User: The target is a DUF4440 domain-containing protein from Rhodococcus, and the binder is a nanobody.

Target: MSGLCTDIRGFERERYQAMQTGDVTALDQLLSEHLLYTHSHGGRDTKQDYLGALNRGEVSYETLSHTTDTHDAVADAVILTGTMAATVRRADGIRQVRSVTSSVWVKEDDEHWRLRIFHATSV

Starting nanobody: QVQLVESGGGLVQAGGSLRLSCAASGSTSDIFRMGWYRQAPGKQRELVAAILSSGQIYYADSVKGRFTLSRDNAKNTVYLQMNSLKPEDTAVYYCNVNSLGRYWGQGTQVTVSS

Backbone model:
Amino acid sequence: MSGLCTDIRGFERERYQAMQTGDVTALDQLLSEHLLYTHSHGGRDTKQDYLGALNRGEVSYETLSHTTDTHDAVADAVILTGTMAATVRRADGIRQVRSVTSSVWVKEDDEHWRLRIFHATSV
Amino acid sequence: QVQLVESGGGLVQAGGSLRLSCAASGSTSDIFRMGWYRQAPGKQRELVAAILSSGQIYYADSVKGRFTLSRDNAKNTVYLQMNSLKPEDTAVYYCNVNSLGRYWGQGTQVTVSS
């Protein structure tokens, strides 16, 4: 596994850890201002939408497990595929999520890598 | 758990040099980034330098050309060589692993006198 792919798998792992703990400050550092986050049910969030919901306690992850199955580095992007399983608490109840995922990390102008696209599909 | 041991701080005159070291131990297999932050009194903690598994190194603009970060992968240790020190470099320097700042050392004081 290349050093770059090790780094990006590391960032992805930290992103999931921050989601699990509701660590909005950590997520703010990892997420692109241009993030498009597609949930397994089809809903789409900007970075502001996603972090806002977490910060206000409107969404929390009671459990979360994930895999990173493949990685592919292309130019200034790294594409990860994997899985996510979670128990998600919302105001209207608890949901069990099981999905296959794609994540696109990009190297931004400040030389930092950030998540630009996340897409989950229910399985 | 990760334990971080910092050393090498001290008092030095402006223009002088110091070398900081930070050794990581414990559950180190997931470490992909090691680096240094600093915090001056009344200021927010800021990144000084960090090295990734890829070998990419980040430096704050204020230290480029004066500080050099290096890593000994066999020892999970990073070294910060600080040259041409200025009074504005005075701060507590913290070792940190990974990108989120979850594991911090206790800090080592660097004081640069004019």

What is the site like?

Model: It combines a helical surface, including target Asp7, Phe11, Arg13 and Glu14, with strand residues Glu111, His112 and Trp113. Numbering is sequential along each chain, with no antibody scheme. All structures and outcomes here are computed, and none is confirmed by experiment. Each design modifies the parent sequence, meaning the best nanobody so far.

User: What does Gln56Asn do?

Model: Predicted affinity decreases sharply with Gln56Asn. In CDR2, Gln56 hydrogen-bonds to the backbone of target Glu111. Asparagine is one carbon shorter and may not reach, though the variant has no reliable placement to check.

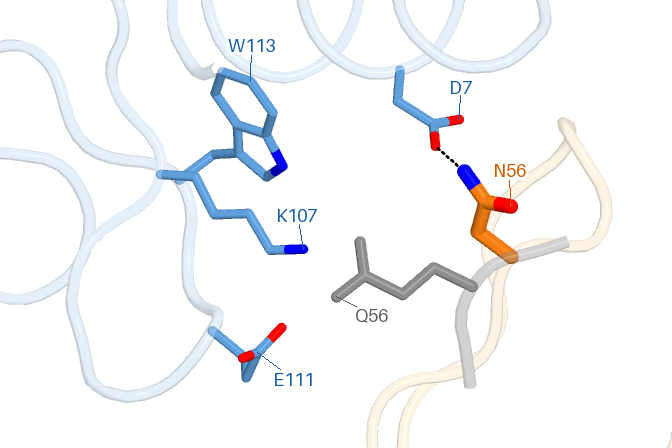
Gln56Asn, with the old side chain gray, the new one orange, and target Asp7, Lys107, Glu111 and Trp113 blue. Only one of the repeated predictions is pictured each time, with dashes for its possible hydrogen bonds; the text counts only contacts that most of the models share.

User: And Asp30Asn + Gln56Lys?

Model: This pair ranks far worse, with no dependable pose. Asp30 in CDR1 bonds to target Arg13 through its backbone. Both substitutions make the binder more positive, and one removes the Gln56 amide, but their effects cannot be separated.

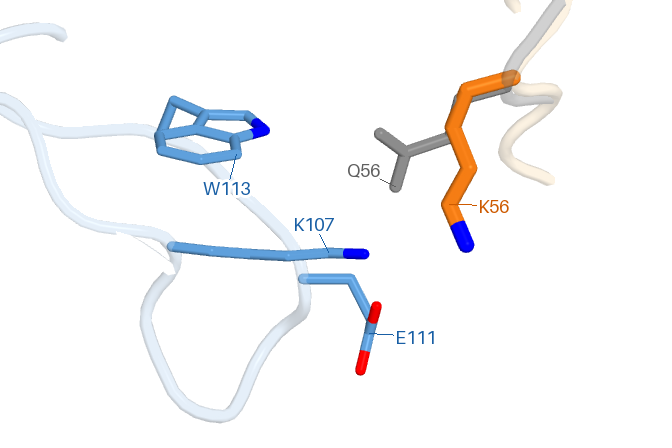
Gln56Lys overlaid on the parent pose, near target Lys107, Glu111 and Trp113.

User: How about Ser99His?

Model: Ser99His is expected to hurt greatly. Ser99 in CDR3 hydrogen-bonds to target Glu14 through both backbone and side chain. The new arrangement is uncertain, but a ring may not fit where the small hydroxyl sits.

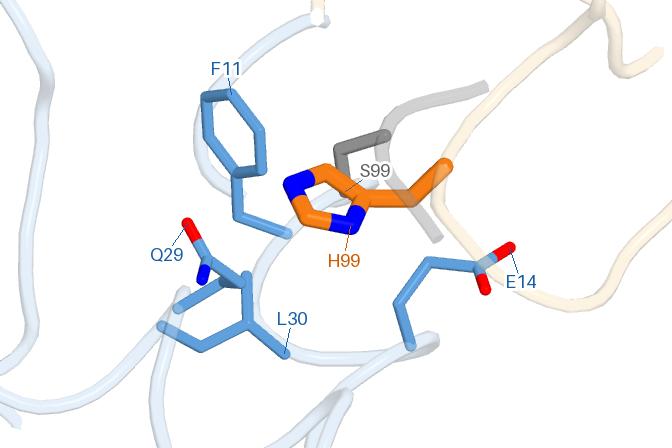
Ser99His beside target Phe11, Glu14, Gln29 and Leu30.

User: What happens with Ser53Gln?

Model: Predicted affinity increases, and Ser53Gln joins the parent sequence. Like serine, this CDR2 glutamine rests against target Thr6 and bonds through its backbone to Asp7. Elsewhere, binder Ser54 loses its packing with target Gly3, and binder Ser99 with target Phe11, so the contacts do not explain the gain.

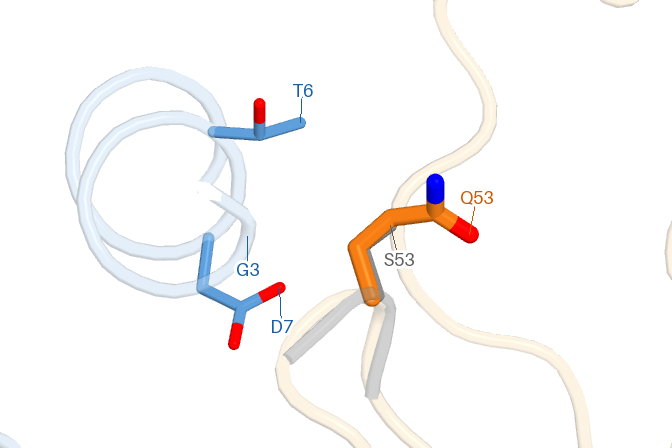
Ser53Gln beside target Gly3, Thr6 and Asp7.

User: What about Tyr58Phe + Leu100Gly?

Model: That design is a much poorer predicted binder and cannot be placed reliably. Tyr58 in CDR2 bonds to the target's Glu111 backbone and touches His112, while Leu100 in CDR3 contacts target Glu14 and Gln17. Losing the hydroxyl, the leucine side chain or both could be responsible.

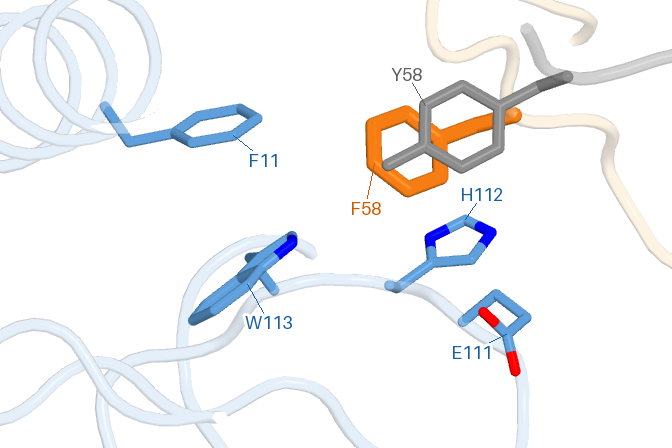
Tyr58Phe with target Phe11, Glu111, His112 and Trp113.

User: And Asp30Glu + Tyr58Asn?

Model: This pair is computed to be favorable, and both are carried forward. Glu30 keeps the backbone bond and packing with target Arg13 and adds a salt bridge. Asn58 preserves tyrosine's contacts with target Glu111 and His112 using a smaller polar group. This design alone cannot say which substitution helps.

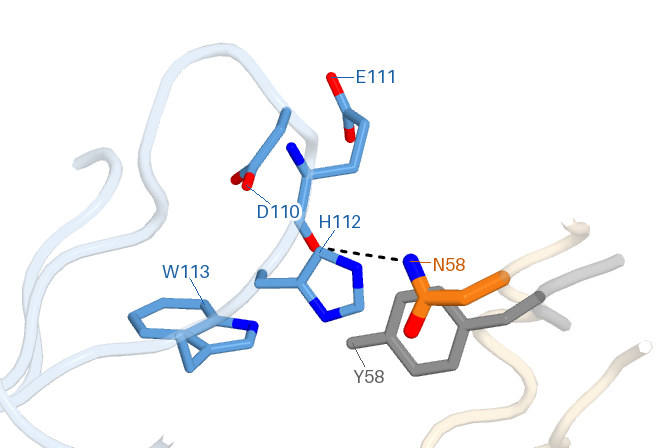
Tyr58Asn with target Asp110, Glu111, His112 and Trp113.

User: How does Asn98Asp fare?

Model: Asn98Asp ranks worse. Asn98 in CDR3 only grazes target Glu14, and aspartate puts a like charge close to it, suggesting repulsion. Binder Asn58 also loses its contacts with target Glu111 and His112.

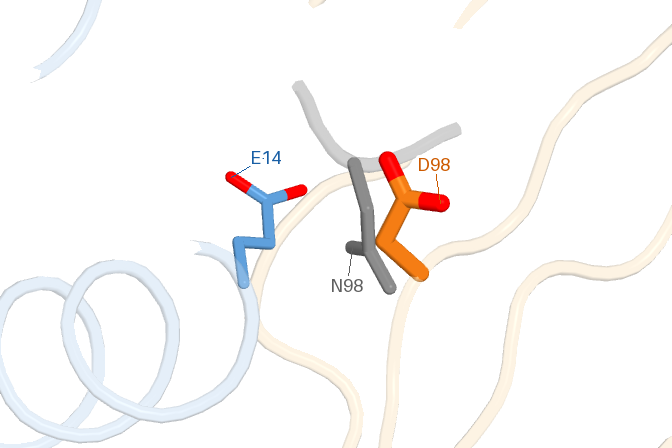
Asn98Asp beside target Glu14.

User: What of Ser99Arg + Arg102Leu?

Model: Predicted affinity decreases steeply, and the pose becomes uncertain. Arginine might seem to suit target Glu14, but it replaces the hydroxyl bonded there with a much longer chain. Arg102 in CDR3 hardly reaches target Gln17, though its loss may also matter.

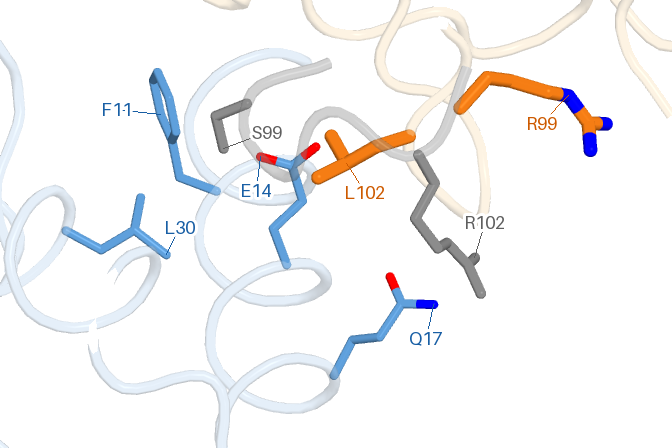
Ser99Arg + Arg102Leu overlaid on the parent pose, near target Phe11, Glu14, Gln17 and Leu30.

User: And Phe32Tyr + Ser54Gln?

Model: Together they are computed to be strongly unfavorable. Phe32 in CDR1 lies against target Asp7, Gly10, Phe11 and Glu14. Ser54 in CDR2 bonds to target Asp7 and, in this parent, touches Gly3 and Leu4. No clear pose emerges, perhaps because larger side chains crowd the helix.

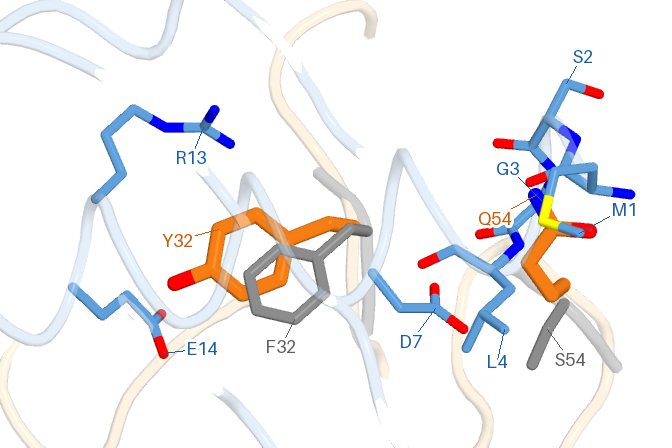
Phe32Tyr + Ser54Gln overlaid on the parent pose, near target Gly3, Leu4, Asp7 and Glu14.

User: What does Asn58Ile do?

Model: Asn58Ile ranks far worse, without a trustworthy placement. Isoleucine's side chain cannot hydrogen-bond to the backbone of target Glu111, which plausibly accounts for the loss.

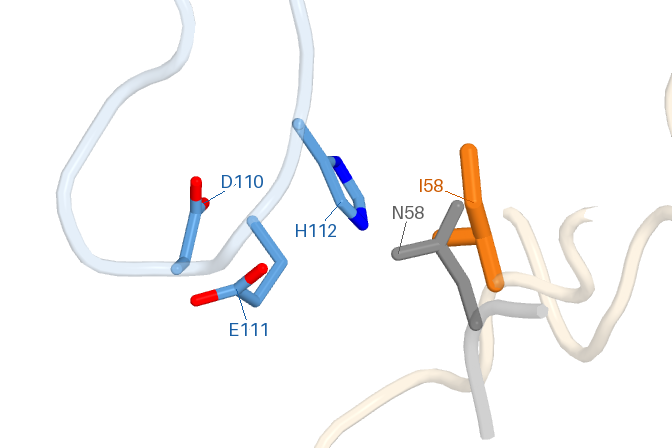
Asn58Ile beside target Asp110, Glu111 and His112.

User: How about Asn58Tyr + Ser99Tyr?

Model: This combination is expected to hurt badly, and its geometry is unresolved. Tyrosine at binder position 58 reaches target Glu111 in earlier designs, so suspicion falls more on the ring replacing Ser99 beside target Glu14, though neither is isolated here.

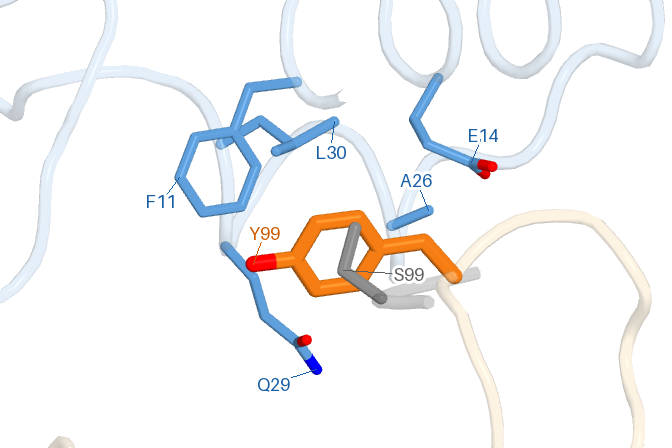
Ser99Tyr with target Phe11, Glu14, Ala26 and Leu30.

User: And Leu100Val?

Model: Leu100Val gives a much poorer predicted binder with no convincing pose. In this parent, Leu100 only brushes target Glu14 and Ala26, so the contacts do not explain the drop. Valine's branching near the backbone might reshape CDR3.

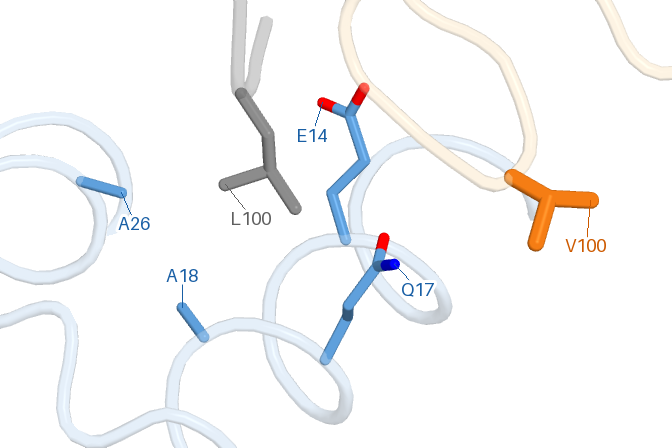
Leu100Val overlaid on the parent pose, near target Glu14, Gln17, Ala18 and Ala26.

User: What happens with Asn58His + Arg102Gln?

Model: The pair ranks far worse and leaves the placement in doubt. Histidine can hydrogen-bond, but may not meet target Glu111 as asparagine does. Removing the binder's Arg102 charge could contribute too.

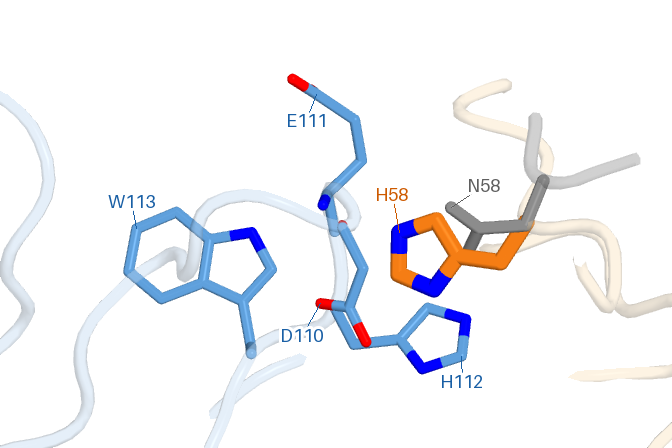
Asn58His with target Asp110, Glu111, His112 and Trp113.

User: What about Leu52Tyr + Ser54Tyr?

Model: Predicted affinity decreases greatly. Leu52 in CDR2 nestles against target Asp7 and Phe11, close to where binder Ser54 bonds to Asp7. The two rings may be too bulky here, but there is no reliable structure to show it.

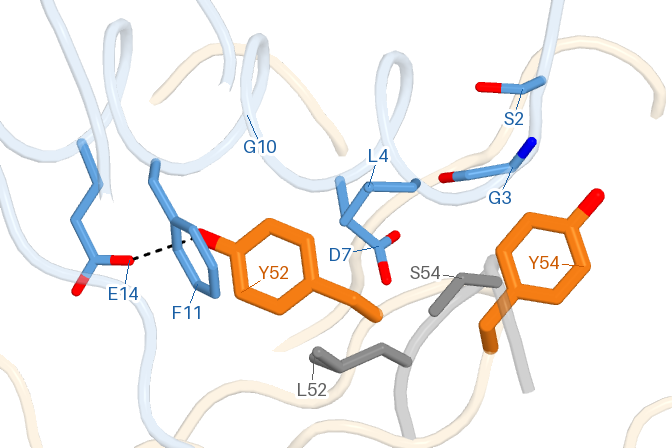
Leu52Tyr + Ser54Tyr beside target Gly3, Leu4, Asp7 and Phe11.

User: And Ser54Gln alone?

Model: Ser54Gln is computed to be highly unfavorable by itself, with no settled pose. Serine's short reach probably lets both its backbone and hydroxyl engage target Asp7, an arrangement that glutamine would struggle to copy.

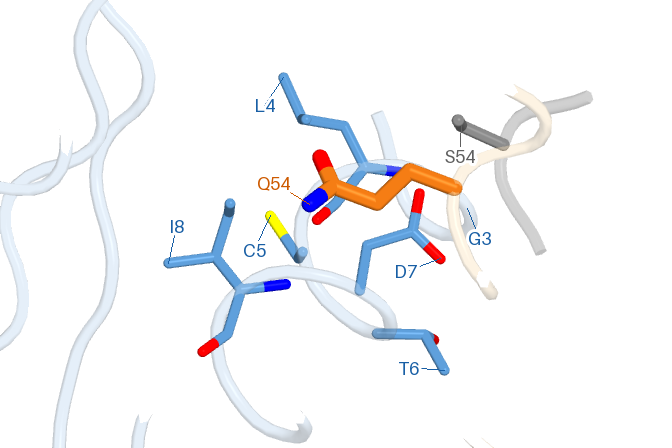
Ser54Gln overlaid on the parent pose, near target Gly3, Leu4 and Asp7.

User: What about Phe32Tyr alone?

Model: Phe32Tyr also ranks far worse, so either half of the earlier pair is enough to unsettle the pose. The added hydroxyl may lack room or a bonding partner where the ring covers target Gly10 and Phe11.

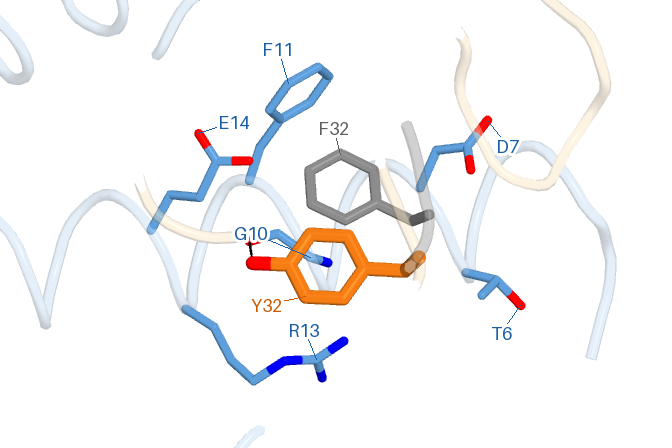
Phe32Tyr with target Asp7, Gly10, Phe11 and Glu14.

User: How does Ser99Asn + Arg102Lys fare?

Model: It is a far poorer predicted binder, of uncertain orientation. Lysine retains the charge and asparagine stays polar, which hints that serine's exact fit at target Glu14 matters, although either substitution could be responsible.

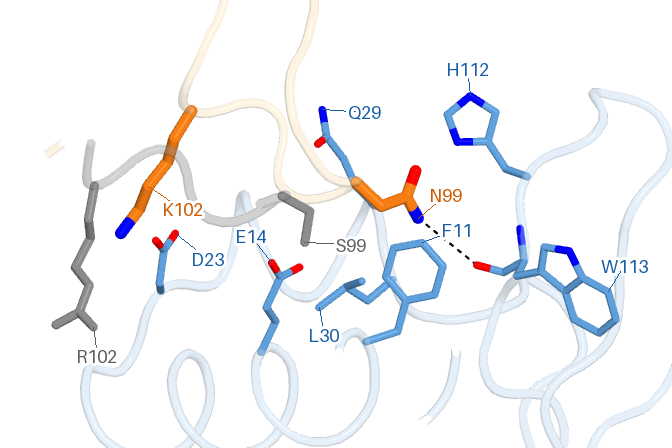
Ser99Asn + Arg102Lys with target Phe11, Glu14, Asp23 and Leu30.

User: And Phe32Thr + Asn98Asp?

Model: These are expected to hurt severely, and no credible complex results. Asn98Asp alone costs less, suggesting added damage because threonine cannot cover the target helix as phenylalanine does.

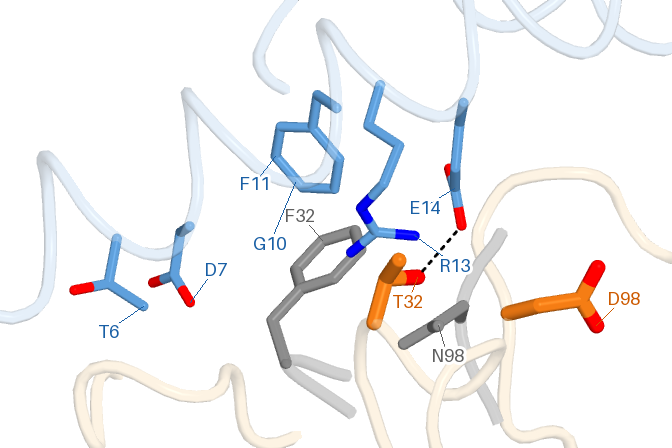
Phe32Thr + Asn98Asp beside target Asp7, Gly10, Phe11 and Glu14.

User: What does Glu30Asp do?

Model: Glu30Asp ranks better and enters the parent sequence. The restored aspartate keeps the backbone bond to target Arg13 but gives up the packing and salt bridge, so the contacts do not explain the gain. This design differs from the earlier Ser53Gln parent only by Tyr58Asn, which is therefore expected to help on its own.

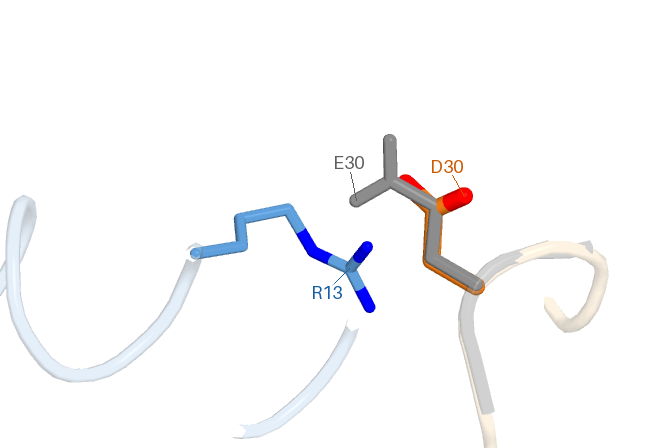
Glu30Asp beside target Arg13.

User: Which design is best overall?

Model: The one carrying Ser53Gln + Tyr58Asn, which ranks far better than the start and has a confidently predicted interface.

Its sequence is: QVQLVESGGGLVQAGGSLRLSCAASGSTSDIFRMGWYRQAPGKQRELVAAILQSGQINYADSVKGRFTLSRDNAKNTVYLQMNSLKPEDTAVYYCNVNSLGRYWGQGTQVTVSS

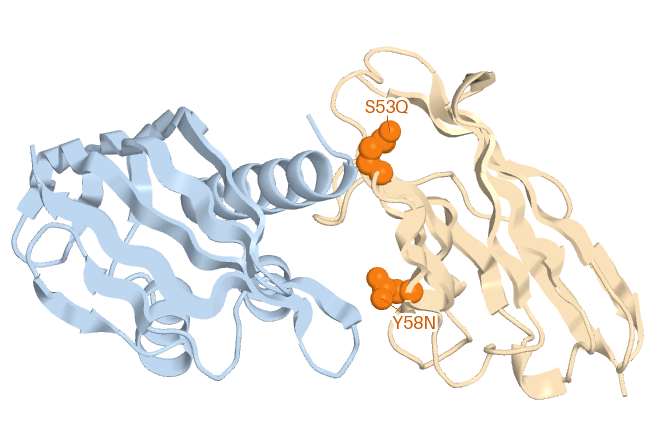
The whole final complex, with the target pale blue, the binder pale orange, and the Ser53Gln + Tyr58Asn side chains as orange spheres.

User: What does this target want from a binder?

Model: The predictions favor a hydrophobic center surrounded by closely fitted hydrogen bonds. Binder Phe32 and Leu52 cover the helix around target Phe11, which binder Arg33 also touches. Small hydroxyl side chains at binder positions 54 and 99 engage target Asp7 and Glu14, respectively. The amides of Gln56 and Asn58 suit the target's Glu111 backbone and also reach Trp113 and His112. Binder Gln53, Asp30 and Leu100 are preferred too, for reasons the contacts leave unclear.

The predictions disfavor enlarging binder Ser54 or Ser99, adding a hydroxyl to Phe32, shortening Gln56 or Leu100, placing isoleucine at 58, or putting a negative charge at 98 beside target Glu14. They also rank Asp30 above Glu30, so an extra salt bridge does not guarantee higher predicted affinity.